# Designing a Minibinder for the Tail Completion Protein

The target is the tail completion protein: MPRLNIQGDVRRRLQEHFKSFTVAVSVPEKRKFPLVVVRRTGGAQEEGLDRATLTVLVWDTTEQKAYDAAAAVSDAIALLPFYAGYAKVKETSFYSDFDTSTKSPRYHISFNVWTYLPKEN

The starting binder is: SKEVARLRRKIGSTERKIVGMRRLIAAGEADGNGSKSTLALRKKIFRENLATLASLRRQLAAAQ

Predicted structure:
């Protein structure tokens, strides 16, 4: 059994909760805000755990709206350890990351996320 | 048996998650400035935890 695809799983859970957001794993051609992109950007296996770096980008139409959306997404991701398969989550950065290509406010959030490997689950 | 031991560990873990989530829900209800969206998510996860516990208990009963 393969390790949990946390990029896809987190995308799905966020979209379920934030019904008015667009939650994706890559930037879509047509962007409807609030837009959230979730990507696994690093990590390695450690003693029965998969330690992933998860990068979350959150856009909205104003700086305040982008901040509020990003904070809400951060709060939701902090609850991942209460789902089966997730062991721990630690936010490692949260900062304003204006998207000059689309002239849109954007926040960058990074997490370490630990999930159990299949034999441990 | 190995299966019974595994199920008992998962049951214990799920029970601890339920206790933790109950505390977070209570804290969210007491917080006048708290997010209603976050509180709703905590309650949704709590219900999922209860369903998981029920399923694991059925599996344990079947394995004994």
């Amino acid at each position: 059994m393969p390790r949990l695809n946390i990029q896809g799983d987190v995308r799905r859970r966020l979209q379920e909760h934030f019904k008015s957001f667009t939650v994706a794993v890559s930037v879509p051609e047509k962007r409807k805000f609030p837009l959230v992109v979730v990507r696994r950007t690093g990590g390695a296996q450690e003693e029965g755990l998969d330690r992933a770096t998860l990068t979350v980008l959150v856009w909205d139409t104003t700086e305040q709206k982008a901040y509020d959306a990003a904070a809400a997404v951060s709060d939701a991701i902090a609850l991942l350890p209460f789902y089966a398969g997730y062991a721990k989550v630690k936010e490692t950065s949260f900062y304003s990351d204006f998207d000059t290509s689309t002239k849109s406010p954007r926040y960058h959030i990074s997490f370490n996320v630990w999930t159990y490997l299949p034999k441990e689950n | 048996s190995k299966e019974v031991a595994r199920l008992r560990r998962k049951i214990g873990s799920t029970e601890r998650k339920i206790v933790g989530m109950r505390r977070l829900i209570a804290a969210g209800e007491a917080d006048g400035n708290g997010s209603k969206s976050t509180l709703a998510l905590r309650k949704k996860i709590f219900r999922e935890n209860l369903a998981t516990l029920a399923s694991l208990r059925r599996q344990l009963a079947a394995a004994q």

Every structure and binding outcome described here is a computational prediction, not a measurement.

## Around the target's Phe82

Problem: The first variant carries K10P, K17E and L41E. The binder's Lys10 has no lasting target contact. Lys17, also on helix 1, rests on the target's Phe82 and hydrogen-bonds to its Tyr83 backbone. Leu41, on helix 2, sits against the target's His17, Ala76 and Leu79. What's the binding verdict?

Solution: Unfavorable: predicted binding is far weaker, and no reliable bound arrangement emerges. Proline may disrupt helix 1, and glutamates probably suit these largely nonpolar sites poorly. The starting design stays.

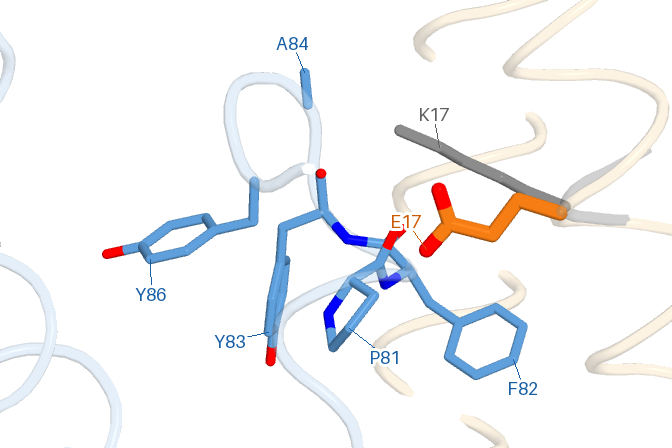
K17E is overlaid on the earlier pose, with the old side chain gray, the new one orange, and target residues including Phe82 and Tyr83 blue. Throughout, dashed lines are the polar contacts of just the one model drawn; only those that persist from model to model count as bonds in the text.

Problem: Take S13M, K17R and T52S. Of the original binder residues, only Lys17 steadily engages the target, at Phe82 and Tyr83. Does this variant gain or lose affinity?

Solution: It gains predicted affinity and becomes the best design so far, carrying all three mutations forward. Met13 reaches the target's Tyr116, while Arg17 lies along its Phe82, Tyr83 and Ala84. Ser52 stays clear, and the binder's Asn49 gains a hydrogen bond to the target's Phe82 backbone. Broader coverage by the longer side chains plausibly helps, though no single mutation can be credited.

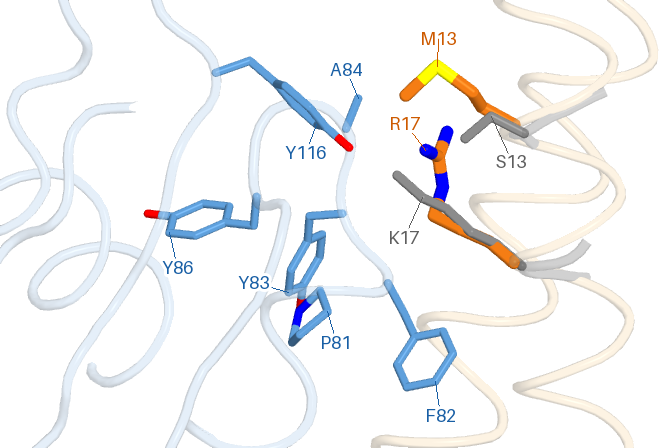
K17R and S13M appear with target residues including Phe82, Tyr83, Ala84 and Tyr116.

Problem: R42F and N49M alter helix 2, where Arg42 leans on the target's Leu79 and Asn49 bonds to its Phe82 backbone. Is this variant predicted to improve on the best design so far?

Solution: No, it is a large step backward, with no dependable docking, and is dropped. Methionine cannot reproduce the amide's hydrogen bond, and a rigid ring may fit Leu79 less well than flexible arginine.

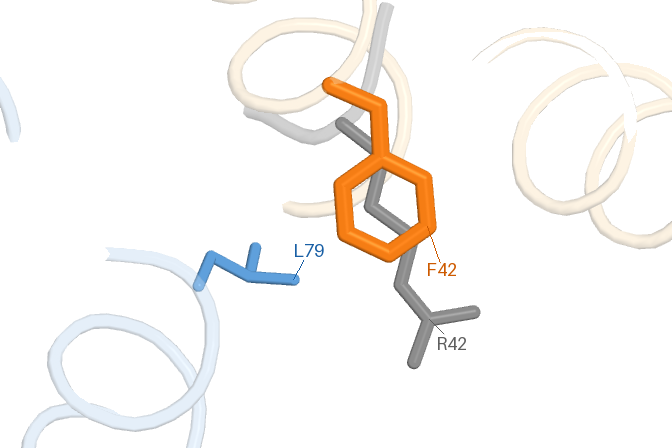
R42F is shown beside the target's Leu79.

Problem: R17K replaces the arginine spanning the target's Phe82, Tyr83 and Ala84, and S37A replaces a helix 2 serine hydrogen-bonded to the target's His17. Would this count as affinity maturation?

Solution: No, predicted affinity erodes sharply, and neither mutation is kept. Lys17 touches the target's Phe82 and bonds to its Pro81 and Tyr83 backbones, but Ala37 only grazes His17, and the binder's Asn49 loses its backbone bond. Losing the serine hydroxyl, arginine's broad reach or both may be responsible.

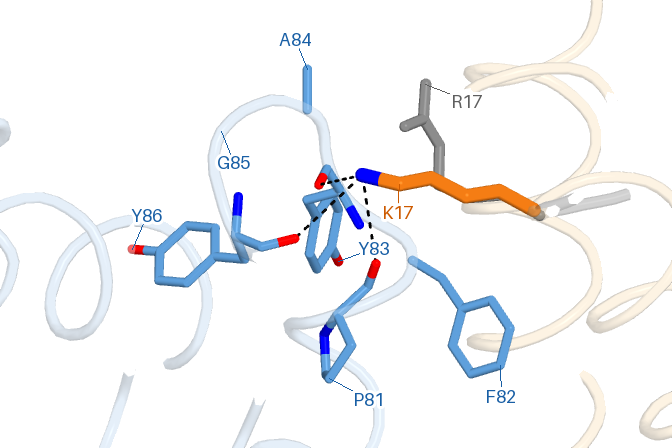
R17K appears with the target's Pro81 through Tyr86.

Problem: R17V comes with G20L on helix 1. Arg17 covers the target's Phe82 through Ala84, while Gly20 only brushes Phe82. What's the verdict on binding?

Solution: Unfavorable: computed binding is much weaker, with no trustworthy placement, so the pair is discarded. Valine probably lacks arginine's reach, and leucine may crowd the space glycine leaves for the target's ring.

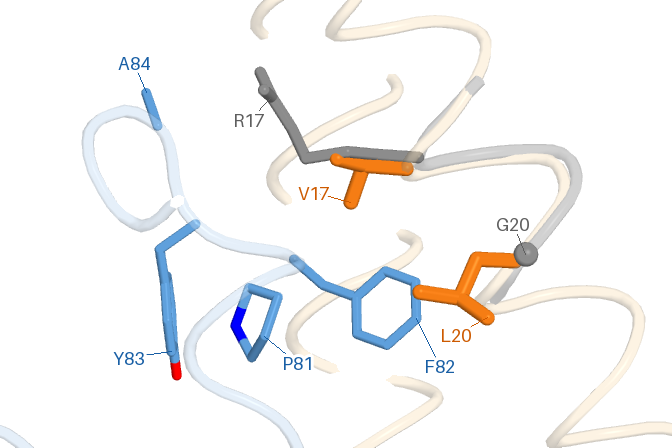
R17V and G20L are overlaid on the earlier pose beside the target's Pro81 through Ala84.

Problem: Consider R17F, T38N and K44H. Arg17 lies along the target's Phe82 through Ala84. On helix 2, Thr38 skims the target's Asp75 and Lys44 forms a salt bridge with its Glu16. Is affinity gained or lost?

Solution: Much predicted affinity is lost, and the variant, lacking a credible bound structure, is set aside. Phenylalanine has none of arginine's polar groups, and mostly neutral histidine is probably a poor partner for Glu16.

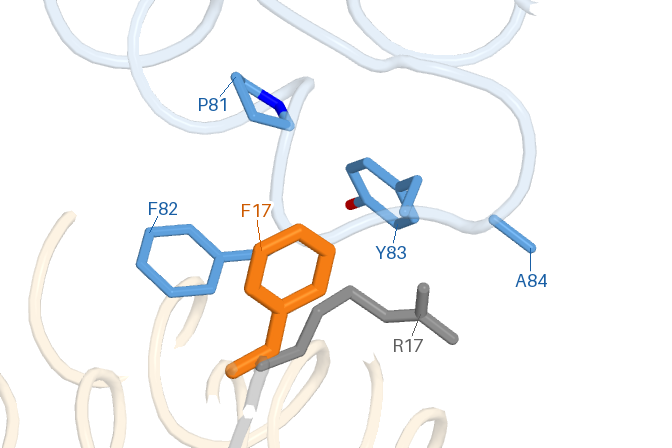
R17F is shown with the target's Pro81, Phe82, Tyr83 and Ala84.

## The two helices and their surroundings

Problem: R23Q on helix 1 and F46H on helix 2 replace binder residues with no persistent target contact. Should we expect an improvement on the best design so far?

Solution: Yes, the prediction improves, and both mutations are carried forward. Neither Gln23 nor His46 engages the target steadily, so contacts do not explain the gain.

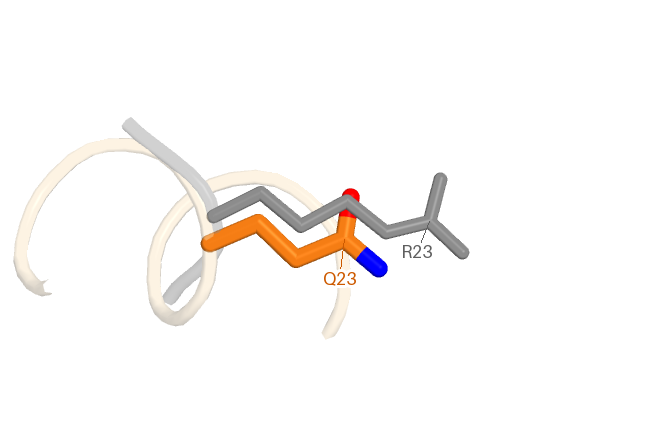
R23Q is shown with no target residue near enough to draw.

Problem: M21Y and L24M change helix 1 residues resting on the target's Phe82, while R42A shortens the side chain against its Leu79. Do these mutations mature affinity?

Solution: No, modelled affinity falls steeply, no convincing complex forms, and all three are rejected. Tyrosine may overfill the space around Phe82, while alanine probably gives up the Leu79 contact. Their effects cannot be separated from that of L24M.

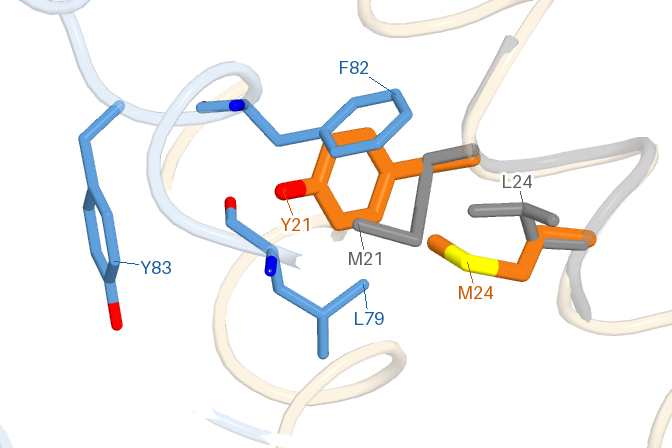
M21Y and L24M are overlaid on the earlier pose with the target's Leu79, Phe82 and Tyr83.

Problem: Now take G20V, I45L and N49Y. Gly20 brushes the target's Phe82, Ile45 on helix 2 nestles among its Leu79, Phe82 and Tyr83, and Asn49 bonds to its Phe82 backbone. How does binding fare?

Solution: Unfavorably: it is predicted to be far weaker, with the binder's position unresolved, and the variant is dropped. All three sites border Phe82, so added bulk and altered branching may spoil a close fit.

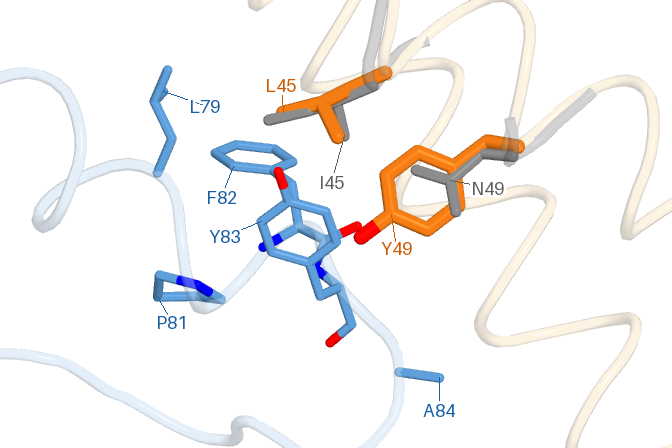
I45L and N49Y are overlaid on the earlier pose near target residues including Leu79, Phe82 and Tyr83.

Problem: R16D reverses a charge on helix 1, and G32P changes the binder's connecting loop. Neither original residue holds a target contact. Does the variant gain or lose affinity?

Solution: It gains predicted affinity and becomes the best design so far. Asp16 and Pro32 also lack steady contacts, leaving no direct explanation. Proline might stiffen the loop, and aspartate might ease repulsion along a positively charged helix.

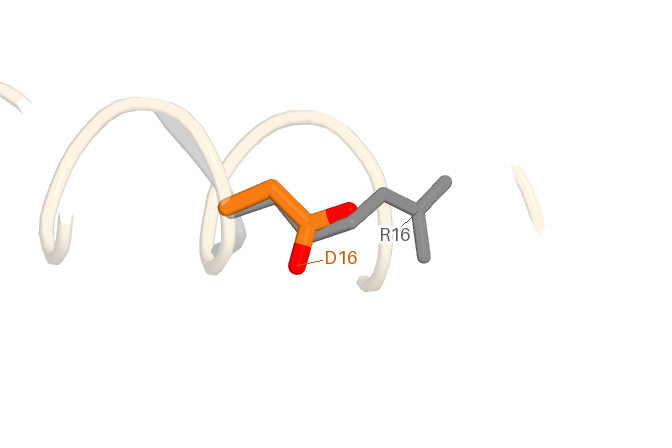
R16D is shown without target residues, none being close enough to draw.

## Helix 2 and the target's His17, Leu79 and Phe82

Problem: L41N and K44N put amides on helix 2. Leu41 contacts the target's His17, Ala76 and Leu79, while Lys44 now only grazes its Glu16. Is an improvement predicted?

Solution: No, this is a major setback without a reliable binding mode, and neither mutation stays. Asparagine is probably too short and polar to replace leucine against this patch.

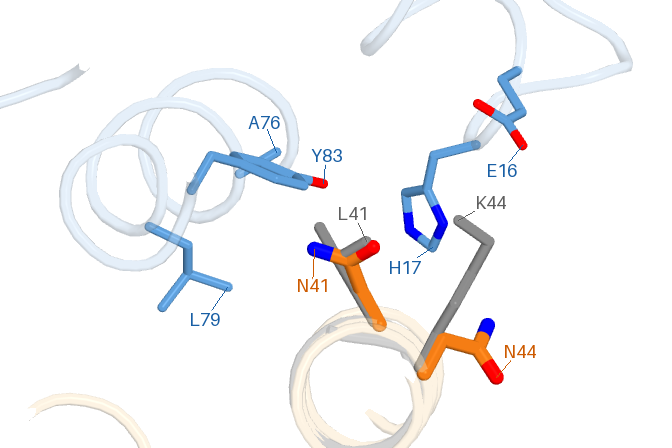
L41N and K44N are overlaid on the earlier pose near target residues including Glu16, His17 and Leu79.

Problem: L41N is now paired with N49L. Leu41 meets the target's His17, Ala76 and Leu79, and Asn49 bonds to its Phe82 backbone. Is this an affinity-maturing combination?

Solution: No, expected affinity drops greatly, docking is again uncertain, and the pair is discarded. Suspicion falls on the shared L41N, but it is never tested alone, and Leu49 also lacks a hydrogen-bonding side chain.

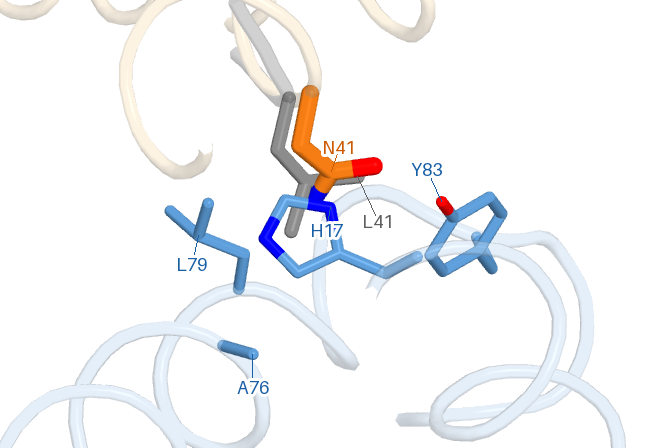
L41N appears with the target's His17, Ala76, Leu79 and Tyr83.

Problem: S37Y and K44Y introduce rings where Ser37 hydrogen-bonds to the target's His17 and Lys44 skims its Glu16. What's the binding verdict here?

Solution: Unfavorable: predicted binding is far weaker, so neither is kept. Tyr37 bonds to the target's His17 through its own backbone, Tyr44 scarcely reaches Glu16 and Tyr83, and the binder's Thr38 gains a hydrogen bond to the target's Asp75. The rings seem to add bulk without useful packing, though the contacts hardly explain so large a loss.

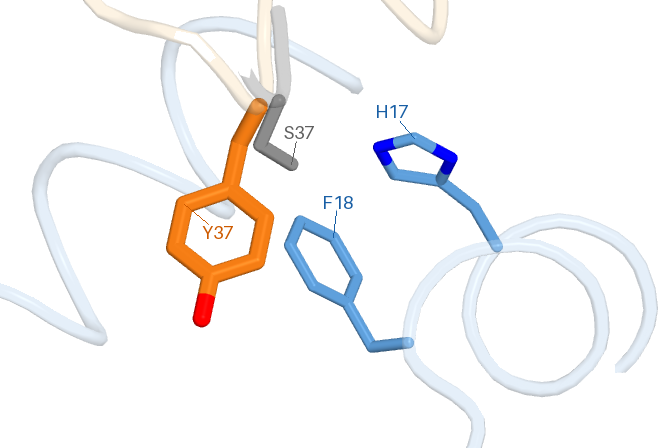
S37Y is shown beside the target's His17 and Phe18.

Problem: K2Y changes a helix 1 lysine lying against the target's Asn121, and N49I replaces the amide bonded to its Phe82 backbone. Does affinity rise or fall?

Solution: It falls a long way in the prediction, and the variant is rejected. Tyr2 has no stable contact, and Ile49 touches Phe82 without the hydrogen bond. The binder's Arg17 trades a bond it has acquired with the target's Phe82 backbone for one with the Pro81 backbone, and stops resting on Tyr83 and Ala84. New hydrogen bonds from Thr38 and Glu48 to the target's Asp75 and Tyr83, respectively, apparently cannot compensate. Asn49 may help keep this region aligned.

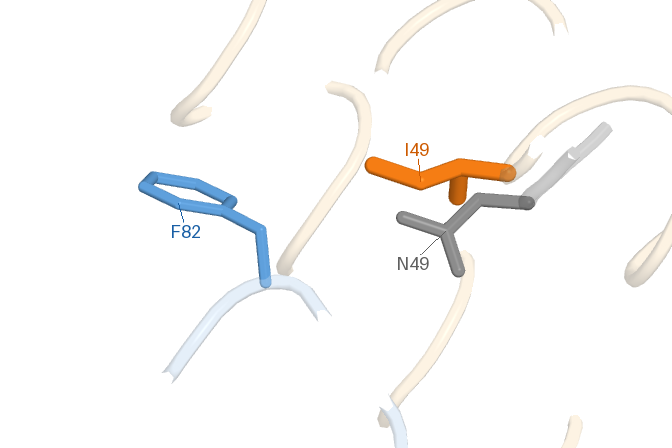
N49I is shown beside the target's Phe82.

Problem: R6L replaces a helix 1 arginine that brushes the target's Asn121, and L41I reshapes the side chain against its His17, Ala76 and Leu79. Is this predicted to surpass the best design so far?

Solution: No, it ranks far behind and is dropped. Leu6 makes no lasting contact. Ile41 retains the target's His17 but loses Ala76 and Leu79, and the binder's Ser37 loses its hydrogen bond. Since isoleucine is also hydrophobic, shape probably matters here.

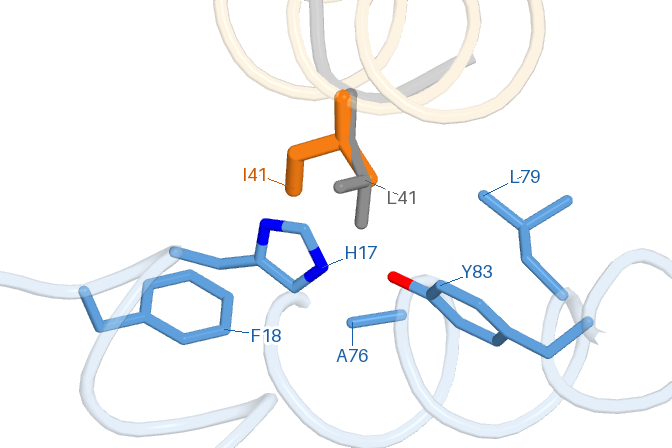
L41I appears with target residues including His17, Ala76 and Leu79.

Problem: Consider L24Y and L41M. Leu24 rests on the target's Phe82, and Leu41 on its His17, Ala76 and Leu79. Would these mutations mature affinity?

Solution: No, computed affinity erodes badly, and both leucines stay. Met41 preserves leucine's partners and Tyr24 touches the target's Leu79 as well as Phe82, yet Ser37 again loses its bond to the target's His17. The new side chains may nudge helix 2 out of position, although the contacts only partly explain the result.

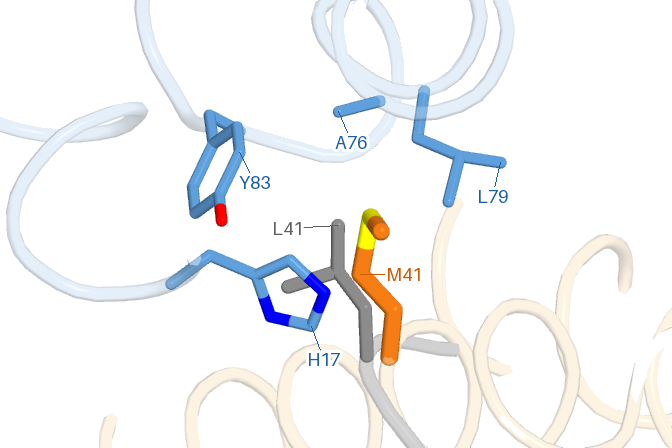
L41M is shown with the target's His17, Ala76, Leu79 and Tyr83.

Problem: L24F and L41G change those same leucines, one against the target's Phe82 and the other against its His17, Ala76 and Leu79. What's the verdict on this pair?

Solution: Unfavorable: modelled binding is much weaker, with no well-defined complex, and the pair is discarded. Glycine probably leaves a cavity and loosens the helix, while phenylalanine may crowd Phe82.

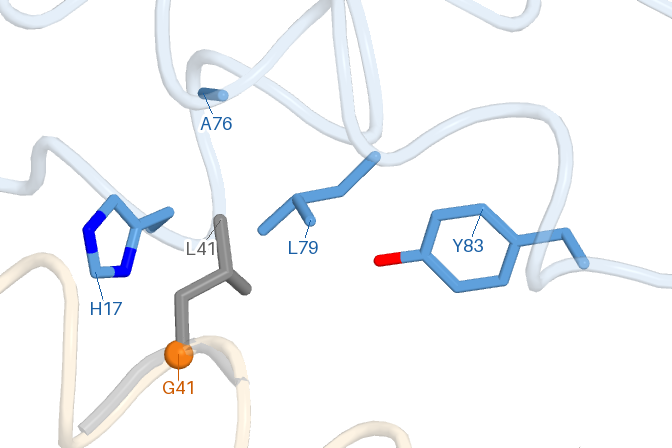
L41G is overlaid on the earlier pose with the target's His17, Ala76, Leu79 and Tyr83.

Problem: Take R9N, I45L and E48D. Arg9 on helix 1 has no regular target partner. On helix 2, Ile45 contacts the target's Leu79, Phe82 and Tyr83, and Glu48 grazes Tyr83. Does the variant gain or lose affinity?

Solution: It loses a great deal of predicted affinity and is not kept. Leu45 retains the target's Phe82 and Tyr83 but misses Leu79, neither Asn9 nor Asp48 holds a contact, and the binder's Arg17 loses its bond to the Phe82 backbone. Isoleucine's branching may fit this junction better.

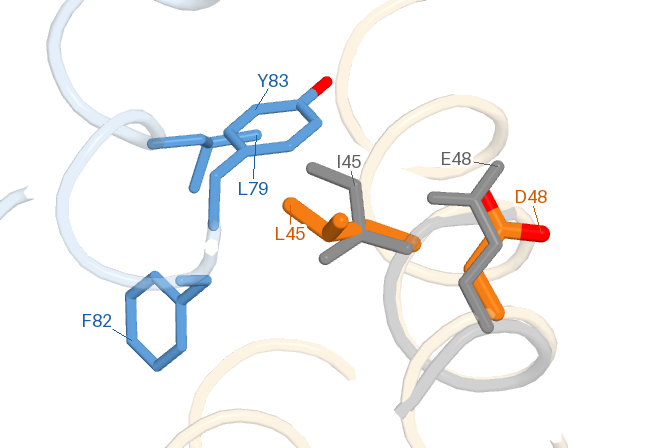
I45L and E48D appear with the target's Leu79, Phe82 and Tyr83.

## The whole interface

The best design overall carries S13M, R16D, K17R, R23Q, G32P, F46H and T52S. It is predicted to bind far better than the start, with a confidently modelled interface.

Its sequence is: SKEVARLRRKIGMTEDRIVGMRQLIAAGEADPNGSKSTLALRKKIHRENLASLASLRRQLAAAQ

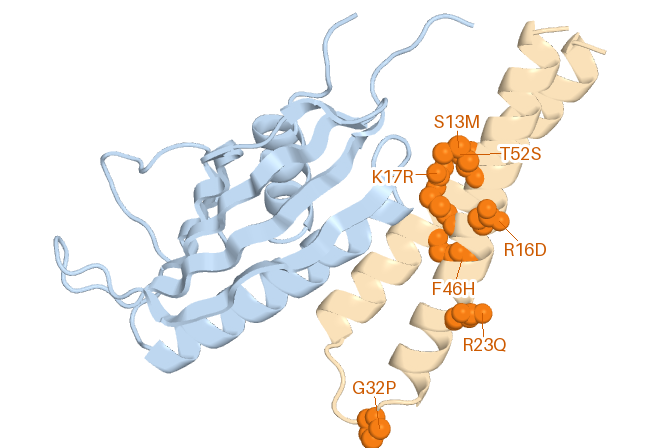
The whole complex shows the target in pale blue and the binder in pale orange, with side chains that differ from the start as orange spheres.

The predictions favor a closely fitted hydrophobic surface around the target's Leu79 and Phe82. The binder's Met21, Leu24 and Ile45 surround Phe82, with little Gly20 alongside. Leu41 spans the target's His17, Ala76 and Leu79, and the long side chain of Arg42 also rests on Leu79. Farther out, Met13 and Lys2 reach the target's Tyr116 and Asn121.

They also favor well-placed polar groups on the binder: Arg17 lying across the target's Phe82 through Ala84, both Arg17 and Asn49 bonding to the Phe82 backbone, and small Ser37 bonding to the target's His17.

Because mutations come in groups, each individual preference remains an inference. The predictions argue against polar, truncated or reshaped replacements for Leu41, leucine in place of Ile45, extra bulk at binder positions 20, 21 and 24, and replacing Arg17, Ser37 or Asn49. They favor preserving this face while exploring positions outside it, where gains can appear without any new contact from the mutated residues.